Designing a minibinder against an NAD-binding oxidoreductase

The target is an NAD-binding oxidoreductase family protein from Enterobacteriaceae, possibly a single domain of it.

Target sequence: MGTRLRIGVVGLGSIAQKAWLPVLGAAESWTLQAAWSPGKEKALRICETWRMPYADSLDALAAQCDAVFVHTSTASHYEVVNPLLNAGVHVCVDKPLADKLSEAETLVELAARRRLTLMVGF

Starting binder sequence: QFLAVKGGDPRILRLFLPVVSDLVSLFRRRIKDSDDGDDAEDDRRILRELEDFRAFIREQLRKSQ

The two are predicted to dock like this:
Amino acid sequence: MGTRLRIGVVGLGSIAQKAWLPVLGAAESWTLQAAWSPGKEKALRICETWRMPYADSLDALAAQCDAVFVHTSTASHYEVVNPLLNAGVHVCVDKPLADKLSEAETLVELAARRRLTLMVGF
Amino acid sequence: QFLAVKGGDPRILRLFLPVVSDLVSLFRRRIKDSDDGDDAEDDRRILRELEDFRAFIREQLRKSQ
């Protein structure tokens, strides 16, 4: 029996809390595994509210997830998505993928090289 | 605007399809139950992108047959 995808969330701002967490928390086809966000004290309170584990670091999150939804500021997308792809994690990230064309090209090429899904939208 | 999905192995895409389909259904339900125009606009935008992603997955899986 295949297992359900383990889904993580990076970024716990307004759109994540308002739109994504209620929907991802209604899991029938996946496990909402953990979340991480800069600003640990605030992130812990948000995770407590949503009854989901907080990962101690981005690397710790990546290690326990198959796919991650990224809802951080555009300026941080490269710094978040790059390590996730390098860890073998599928990524869904808010548009635009990056602030700089060179960063976006690097991430797309990395995902293709590792045969990972990189979906950009929202 | 939707950017291309990269590196989609059909086996992985088959795992994503039910996830994306459930997300579509959940966002549709919330929009139907909501009267808040501002929040509903975000939800409608997200729904459109999820529907596009689902269509992409379905097409990729069809090609792999």

All structures here, and all verdicts on whether a mutation helps, harms or preserves binding, come from computation rather than measurement.

1. What happens when the binder receives Gly8Asp and Asp22Asn? Loop residue Gly8 grazes the target's Thr117, while Asp22, in the first helix, hydrogen-bonds to the target's Ser29 and rests on Trp30 near the like-charged Glu28. The pair is predicted to weaken binding, so the starting design remains the reference. The variant cannot be placed reliably on the target, and neither mutation can be singled out.

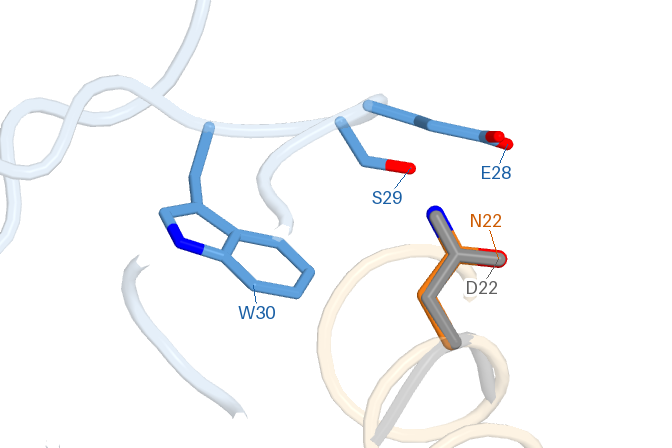
Asp22Asn overlaid on the earlier pose near target Glu28, Ser29 and Trp30, with the old side chain gray, the new one orange and target residues blue. Here and below, any dashes link polar atoms that lie close in one sampled model; the text counts only contacts that most of the models share.

2. How does Leu3Gln fare? Leu3 sits in the binder's short strand, against the target's Val120. The predicted effect is negative, and the mutation is dropped. No dependable binding mode emerges, perhaps because this starting design relies on a nonpolar contact that glutamine makes less well.

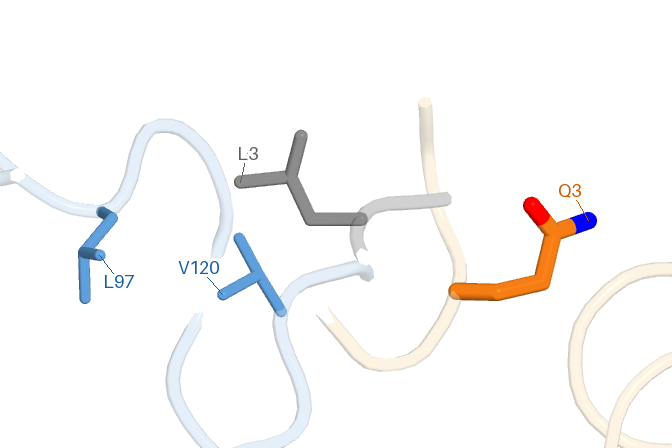
Leu3Gln with target Leu97 and Val120.

3. What if Gly8Asp is paired with Asp42Glu? Gly8 only brushes the target's Thr117, whereas Asp42, in the second helix, touches the target's Ile15 and forms a salt bridge with Lys18. The combination is predicted to be neutral, and the reference stays. Neither new residue holds a lasting contact, which suggests that the salt bridge is dispensable.

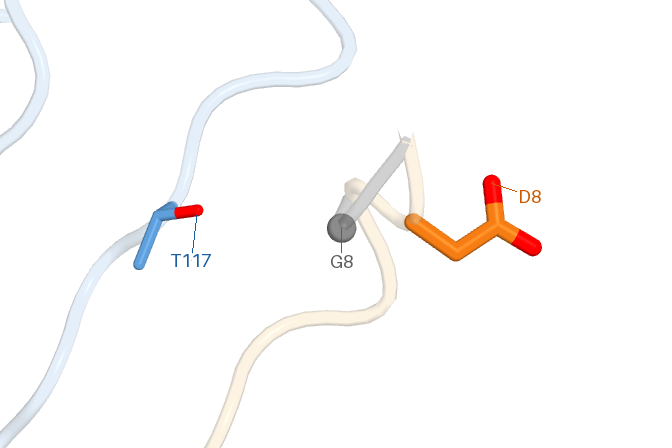
Gly8Asp with target Thr117.

4. What do Leu23Glu and Arg45Gln do together? Leu23, in the first helix, lies against the target's Trp20 and Trp30, and Arg45, in the second, hydrogen-bonds to the backbone of its Phe122. This variant underperforms in silico and is set aside. Its position on the target is uncertain. Burying a charge among aromatic rings is probably costly, although the loss of arginine could also matter.

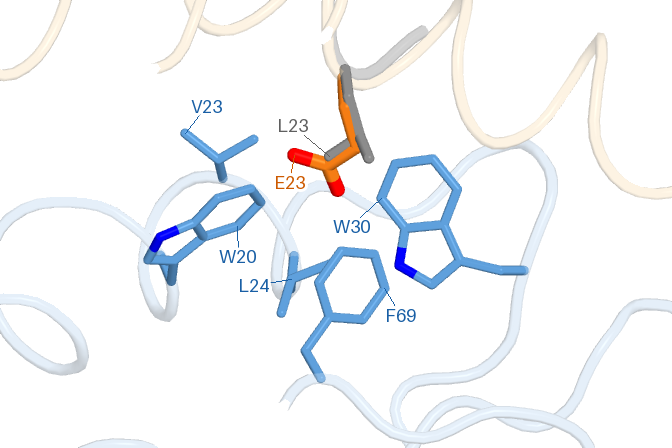
Leu23Glu overlaid on the earlier pose, with target Trp20, Val23, Leu24, Trp30 and Phe69.

5. How does the binder respond to Gly7Ala and Leu26Ile? Gly7 skims the target's Ala111 and its Arg115 to Thr117 loop, while Leu26, in the first helix, meets the target's Val23 and Ala26. Predicted affinity decreases, and neither mutation is kept. There is no trustworthy pose to inspect. Alanine may restrict a loop that needs glycine's flexibility, or isoleucine, which branches near the backbone, may fit the helix less well.

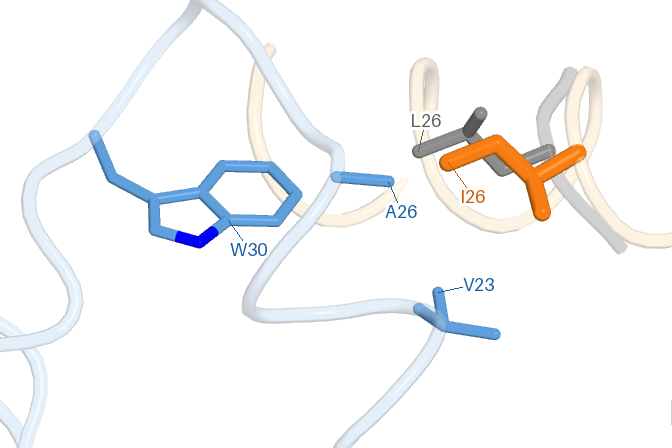
Leu26Ile with target Val23, Ala26 and Trp30.

6. What comes of Phe27Gln with Ile46Val? Phe27, in the first helix, covers the target's Ala19, Trp20 and Val23, and Ile46 reaches the same tryptophan from the second helix. The pair is predicted to be deleterious and is discarded. The binder finds no well-defined placement. Both mutations remove nonpolar surface around the target's Trp20, a plausible cause that cannot be divided between them.

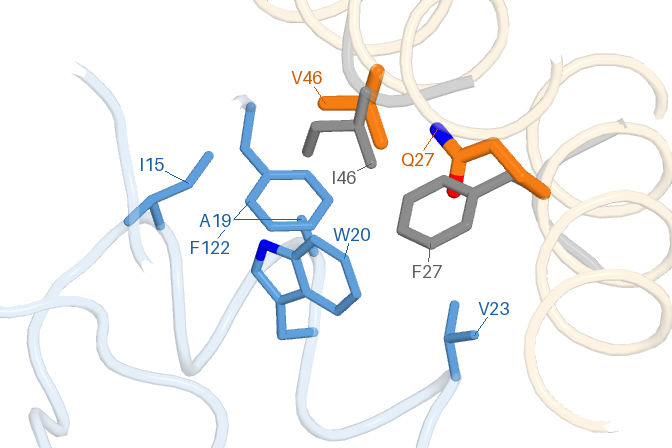
Phe27Gln and Ile46Val overlaid on the earlier pose, with target Ile15, Ala19, Trp20, Val23 and Phe122.

7. What does Asp42Glu do alone? The binder's Asp42 contacts the target's Ile15 and pairs with Lys18. Predicted affinity is essentially unchanged, so aspartate stays. Glutamate loses the salt bridge and only grazes Ile15. Elsewhere, the binder's Phe53 gains the target's Thr117, and its Phe27 leaves Ala19. As in variant 3, this charge pair seems to contribute little.

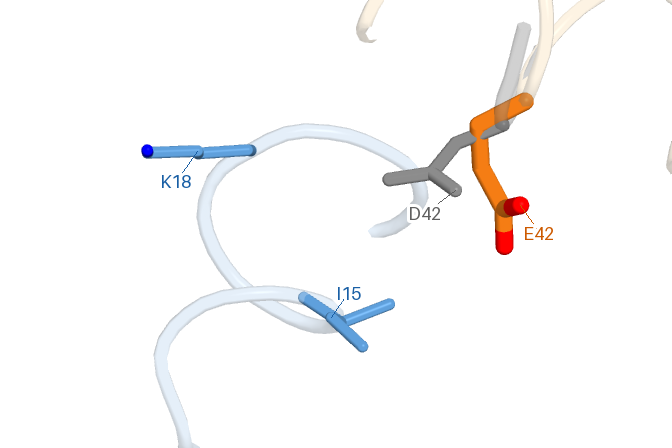
Asp42Glu with target Ile15 and Lys18.

8. And if Ile46Val is combined with Asp22Tyr? The binder's Ile46 leans on the target's Trp20, and its Asp22 lies by the target's Glu28, Ser29 and Trp30. The variant is predicted to weaken binding and is not retained. Again the docking is unreliable. Both variants containing Val46 fall behind, which casts suspicion on the smaller side chain, but the bulky tyrosine could also be responsible.

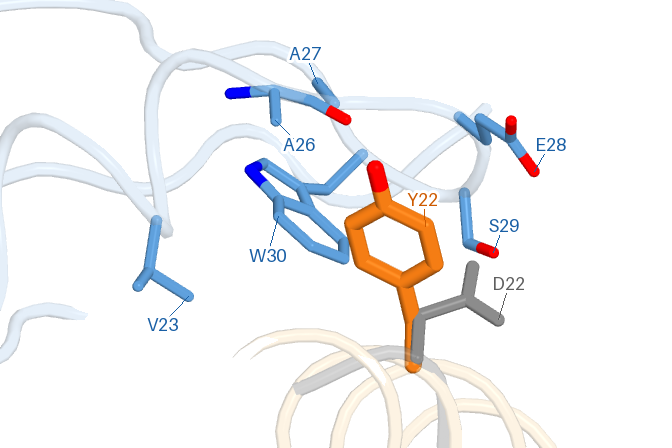
Asp22Tyr overlaid on the earlier pose, with target Val23, Ala26, Ala27, Glu28, Ser29 and Trp30.

9. What is the effect of Pro18Arg? Pro18 lies within the binder's first helix and makes only glancing contact with the target's Ser29. The mutation is predicted to be strongly beneficial, and this variant becomes the reference. Arg18 lies against the target's Trp30, and the whole binder shifts. Its Val5 now meets the target's Ala111, Ala112 and Leu118, while its Phe16 leaves Leu5, Ala67 and His90. Proline lacks the backbone NH needed for helical hydrogen bonding, so replacing it may let the helix settle better, with arginine's own contact adding to the gain.

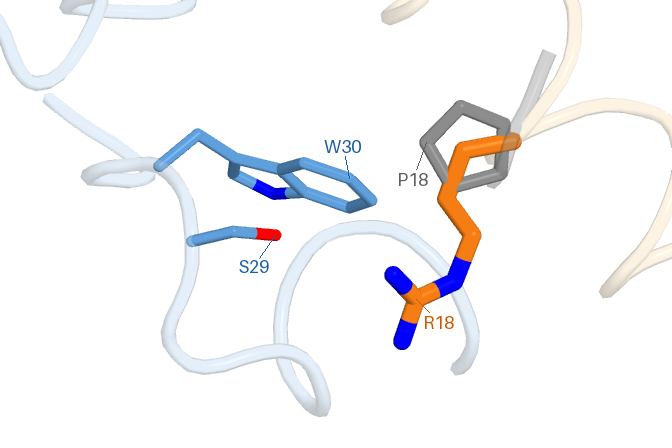
Pro18Arg with target Ser29 and Trp30, the old binder overlaid on the new pose.

10. How do Asp22Asn and Leu50Phe fare on this reference? Asp22 now touches the target's Val23, and Leu50, in the second helix, touches its Phe122. The variant outperforms in silico and becomes the reference, with both mutations carried forward. Asn22 keeps Val23 and hydrogen-bonds to the target's Glu28, while Phe50 spans Ala19, Trp20 and Phe122. The binder's Arg18 gains a salt bridge to Glu28, and its Gly8 a backbone hydrogen bond to Arg115, though its Phe53 loses Phe122. Removing an acid near Glu28 and filling an aromatic patch could both help. Neither is isolated, and Asn22 was also part of the underperforming variant 1.

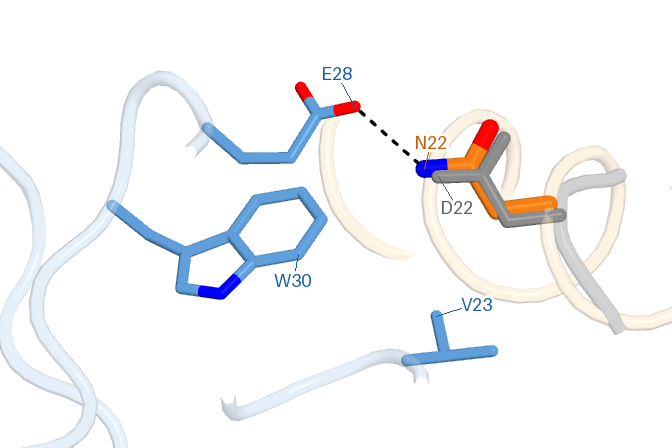
Asp22Asn with target Val23, Glu28 and Trp30.

11. What follows from Leu3Gln together with Leu23Asn? The binder's Leu3 contacts the target's Val120 through both packing and a backbone hydrogen bond, and its Leu23 touches Ala19, Trp20 and Val23. The predicted effect is neutral, and both leucines stay. Gln3 preserves the interactions with Val120, while Asn23 keeps Trp20 and Val23 but loses Ala19. The binder's Val20, Leu26 and Phe53 pick up the target's Trp20, Pro22 and Phe122, respectively. Leu3Gln was unfavorable in variant 2, so the reseated interface may be more forgiving, with backbone pairing holding the strand.

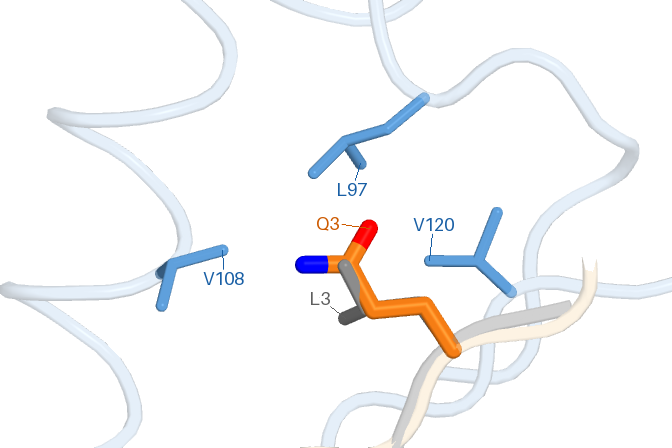
Leu3Gln with target Leu97, Val108 and Val120.

12. What does Gln1Phe do at the binder's N-terminus? Gln1 is only in marginal contact with the target's Lys95 and Val120. Predicted binding holds level, and the mutation is not adopted. Phenylalanine brushes the same residues just as lightly, presumably because the chain end offers its ring nowhere to bury itself.

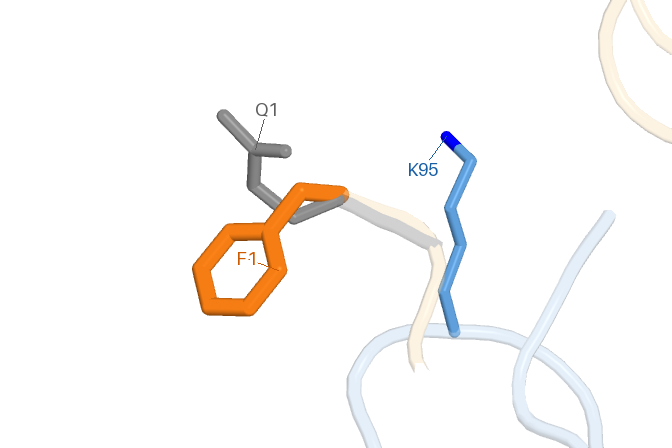
Gln1Phe with target Lys95.

13. How does Asp42Glu behave in the current reference? The binder's Asp42 no longer has a consistent partner on the target. The mutation is predicted to be neutral and is left out. Glutamate just reaches the target's Lys18 without forming a salt bridge, consistent with a peripheral position where either acid serves.

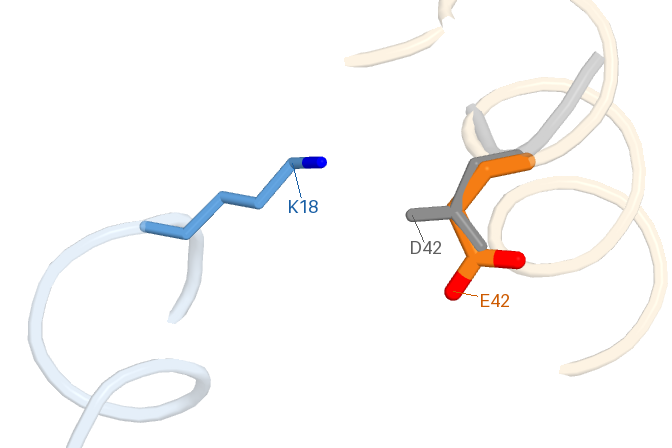
Asp42Glu with target Lys18.

14. What about the loop mutations Gly8Asp and Asp35Ser? The binder's Gly8 makes a backbone hydrogen bond with the target's Arg115, while its Asp35 has no regular target contact. Predicted affinity stays about the same, as does the reference. Asp8 keeps the backbone bond and adds packing and a salt bridge with Arg115, and Ser35 remains unengaged. The new charge pair may be too exposed to water to add much.

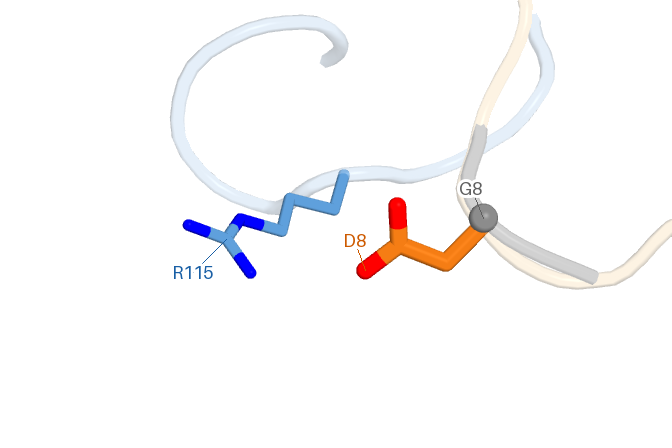
Gly8Asp with target Arg115.

15. What happens with Phe2Pro? Phe2, just before the binder's strand, rests against the target's Gly121. The variant performs on a par with the reference in silico and is not taken forward. Proline only skims Val120 and Gly121, while the binder's Phe53 regains the target's Phe122. Either the ring at position 2 contributes little or that adjustment compensates.

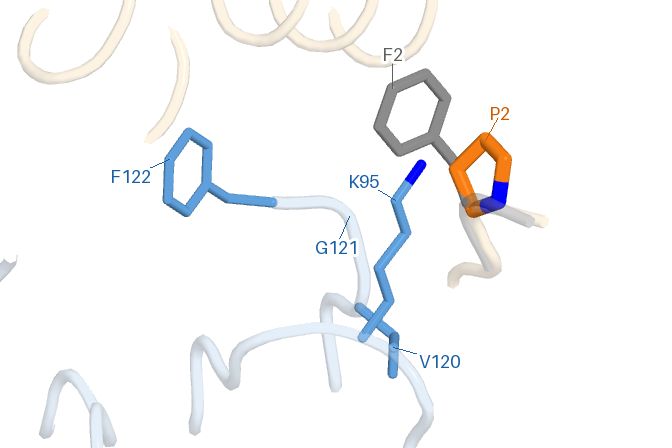
Phe2Pro with target Lys95, Val120, Gly121 and Phe122.

16. How do Arg18Met and Ile46Met compare with the reference? The binder's Arg18 pairs with the target's Glu28 and lies on Trp30, and its Ile46 touches the target's Lys18 and Phe122. The pair is predicted to preserve binding, and the reference stands. Met18 contacts Ser29 and Trp30, and Met46 adds Ile15 to the existing partners. The salt bridge disappears, as does the hydrogen bond from the binder's Asn22 to Glu28. Unless Met46 offsets a loss, position 18 seems to need a helix-friendly side chain that reaches Trp30 more than it needs a charge.

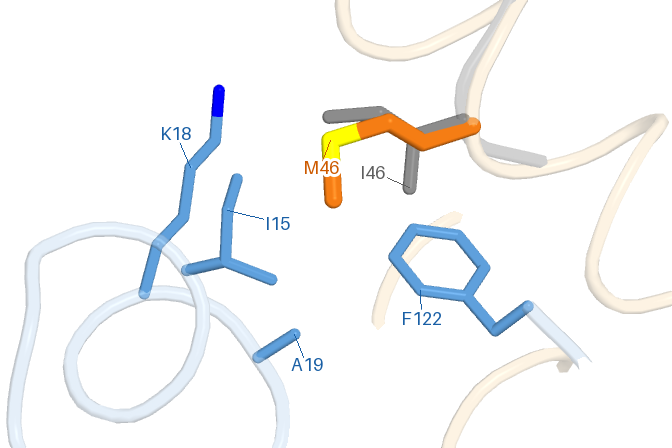
Ile46Met with target Ile15, Lys18, Ala19 and Phe122.

17. What does Gly8Asp do by itself? The binder's Gly8 is hydrogen-bonded to the target's Arg115, backbone to backbone. The predicted effect is negligible, so glycine stays. Aspartate again retains that bond, lies against Arg115 and forms a salt bridge with it. The cost of stripping water from the charges may cancel their attraction.

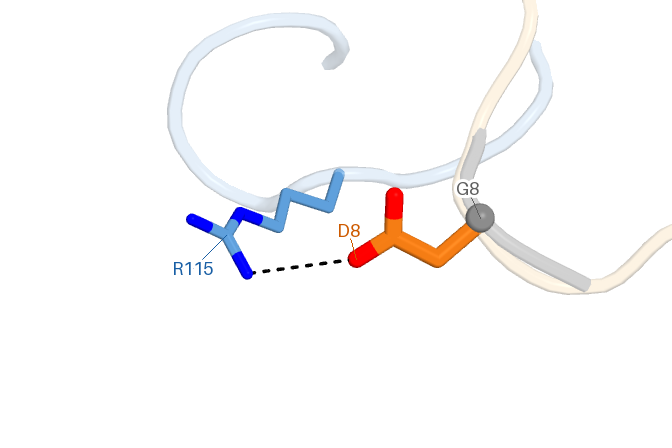
Gly8Asp with target Arg115.

18. What results from Gly7Glu and Phe53Ile? The backbone of the binder's Gly7 hydrogen-bonds to the target's Thr117, and Phe53, in the second helix, covers the target's Cys92, Met119, Val120 and Gly121. Predicted affinity decreases sharply, and both mutations are rejected. Glu7 touches Arg115 but loses the Thr117 bond, while Ile53 keeps Met119 and Gly121 and trades Cys92 and Val120 for Phe122. The binder's Ala4 also loses Met119, its Val5 loses packing with Leu118, and its Gly8 loses the bond to Arg115. Replacing glycine may distort the loop and loosen the strand, and isoleucine may underfill the ring's site, but their shares are unknown.

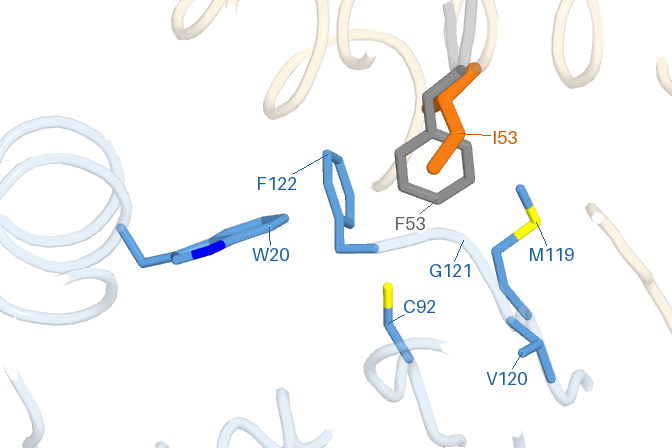
Phe53Ile with target Trp20, Cys92, Met119, Val120, Gly121 and Phe122.

The best design overall is variant 10, which carries Pro18Arg, Asp22Asn and Leu50Phe. It is predicted to bind far better than the starting design, with a confidently modelled interface.

Final binder sequence: QFLAVKGGDPRILRLFLRVVSNLVSLFRRRIKDSDDGDDAEDDRRILREFEDFRAFIREQLRKSQ

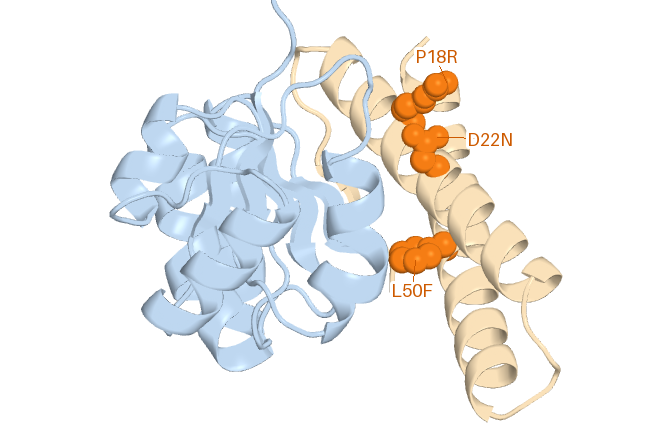
The whole final complex, with the target pale blue, the binder pale orange and the side chains that differ from the start as orange spheres.

For this target, the predictions favor a short binder strand alongside two helices with a largely nonpolar face. Binder positions 3 and 5 pair through their backbones with the target's Val120 and Leu118, and Val5 also fits against Val108, Ala111 and Ala112. Gly7 and Gly8 extend the hydrogen bonding to Thr117 and Arg115. Position 8 accepts aspartate, but glycine is the safer choice at 7, where both replacements came in variants with weaker predicted binding.

In the first helix, the binder's Ile12, Leu15, Phe16 and Val19 cover the target's strands and Trp30, though they were never mutated. Position 18 favors a long, helix-compatible residue such as arginine or methionine, and position 22 suits a neutral amide near the target's Glu28. Nonpolar residues at binder positions 23, 26, 27 and 46 line the region around the target's Lys18 to Val23, although asparagine is tolerated at 23 in the shifted pose. Phenylalanines at 50 and 53 cover the target's Trp20 and its Met119 to Phe122 stretch.

The predictions argue most clearly against proline at binder position 18. Paired mutations also suggest avoiding a charge at 23 and smaller side chains at 27, 46 and 53. Changes at positions 1, 2 and 42, like an added salt bridge at 8, bring no predicted gain.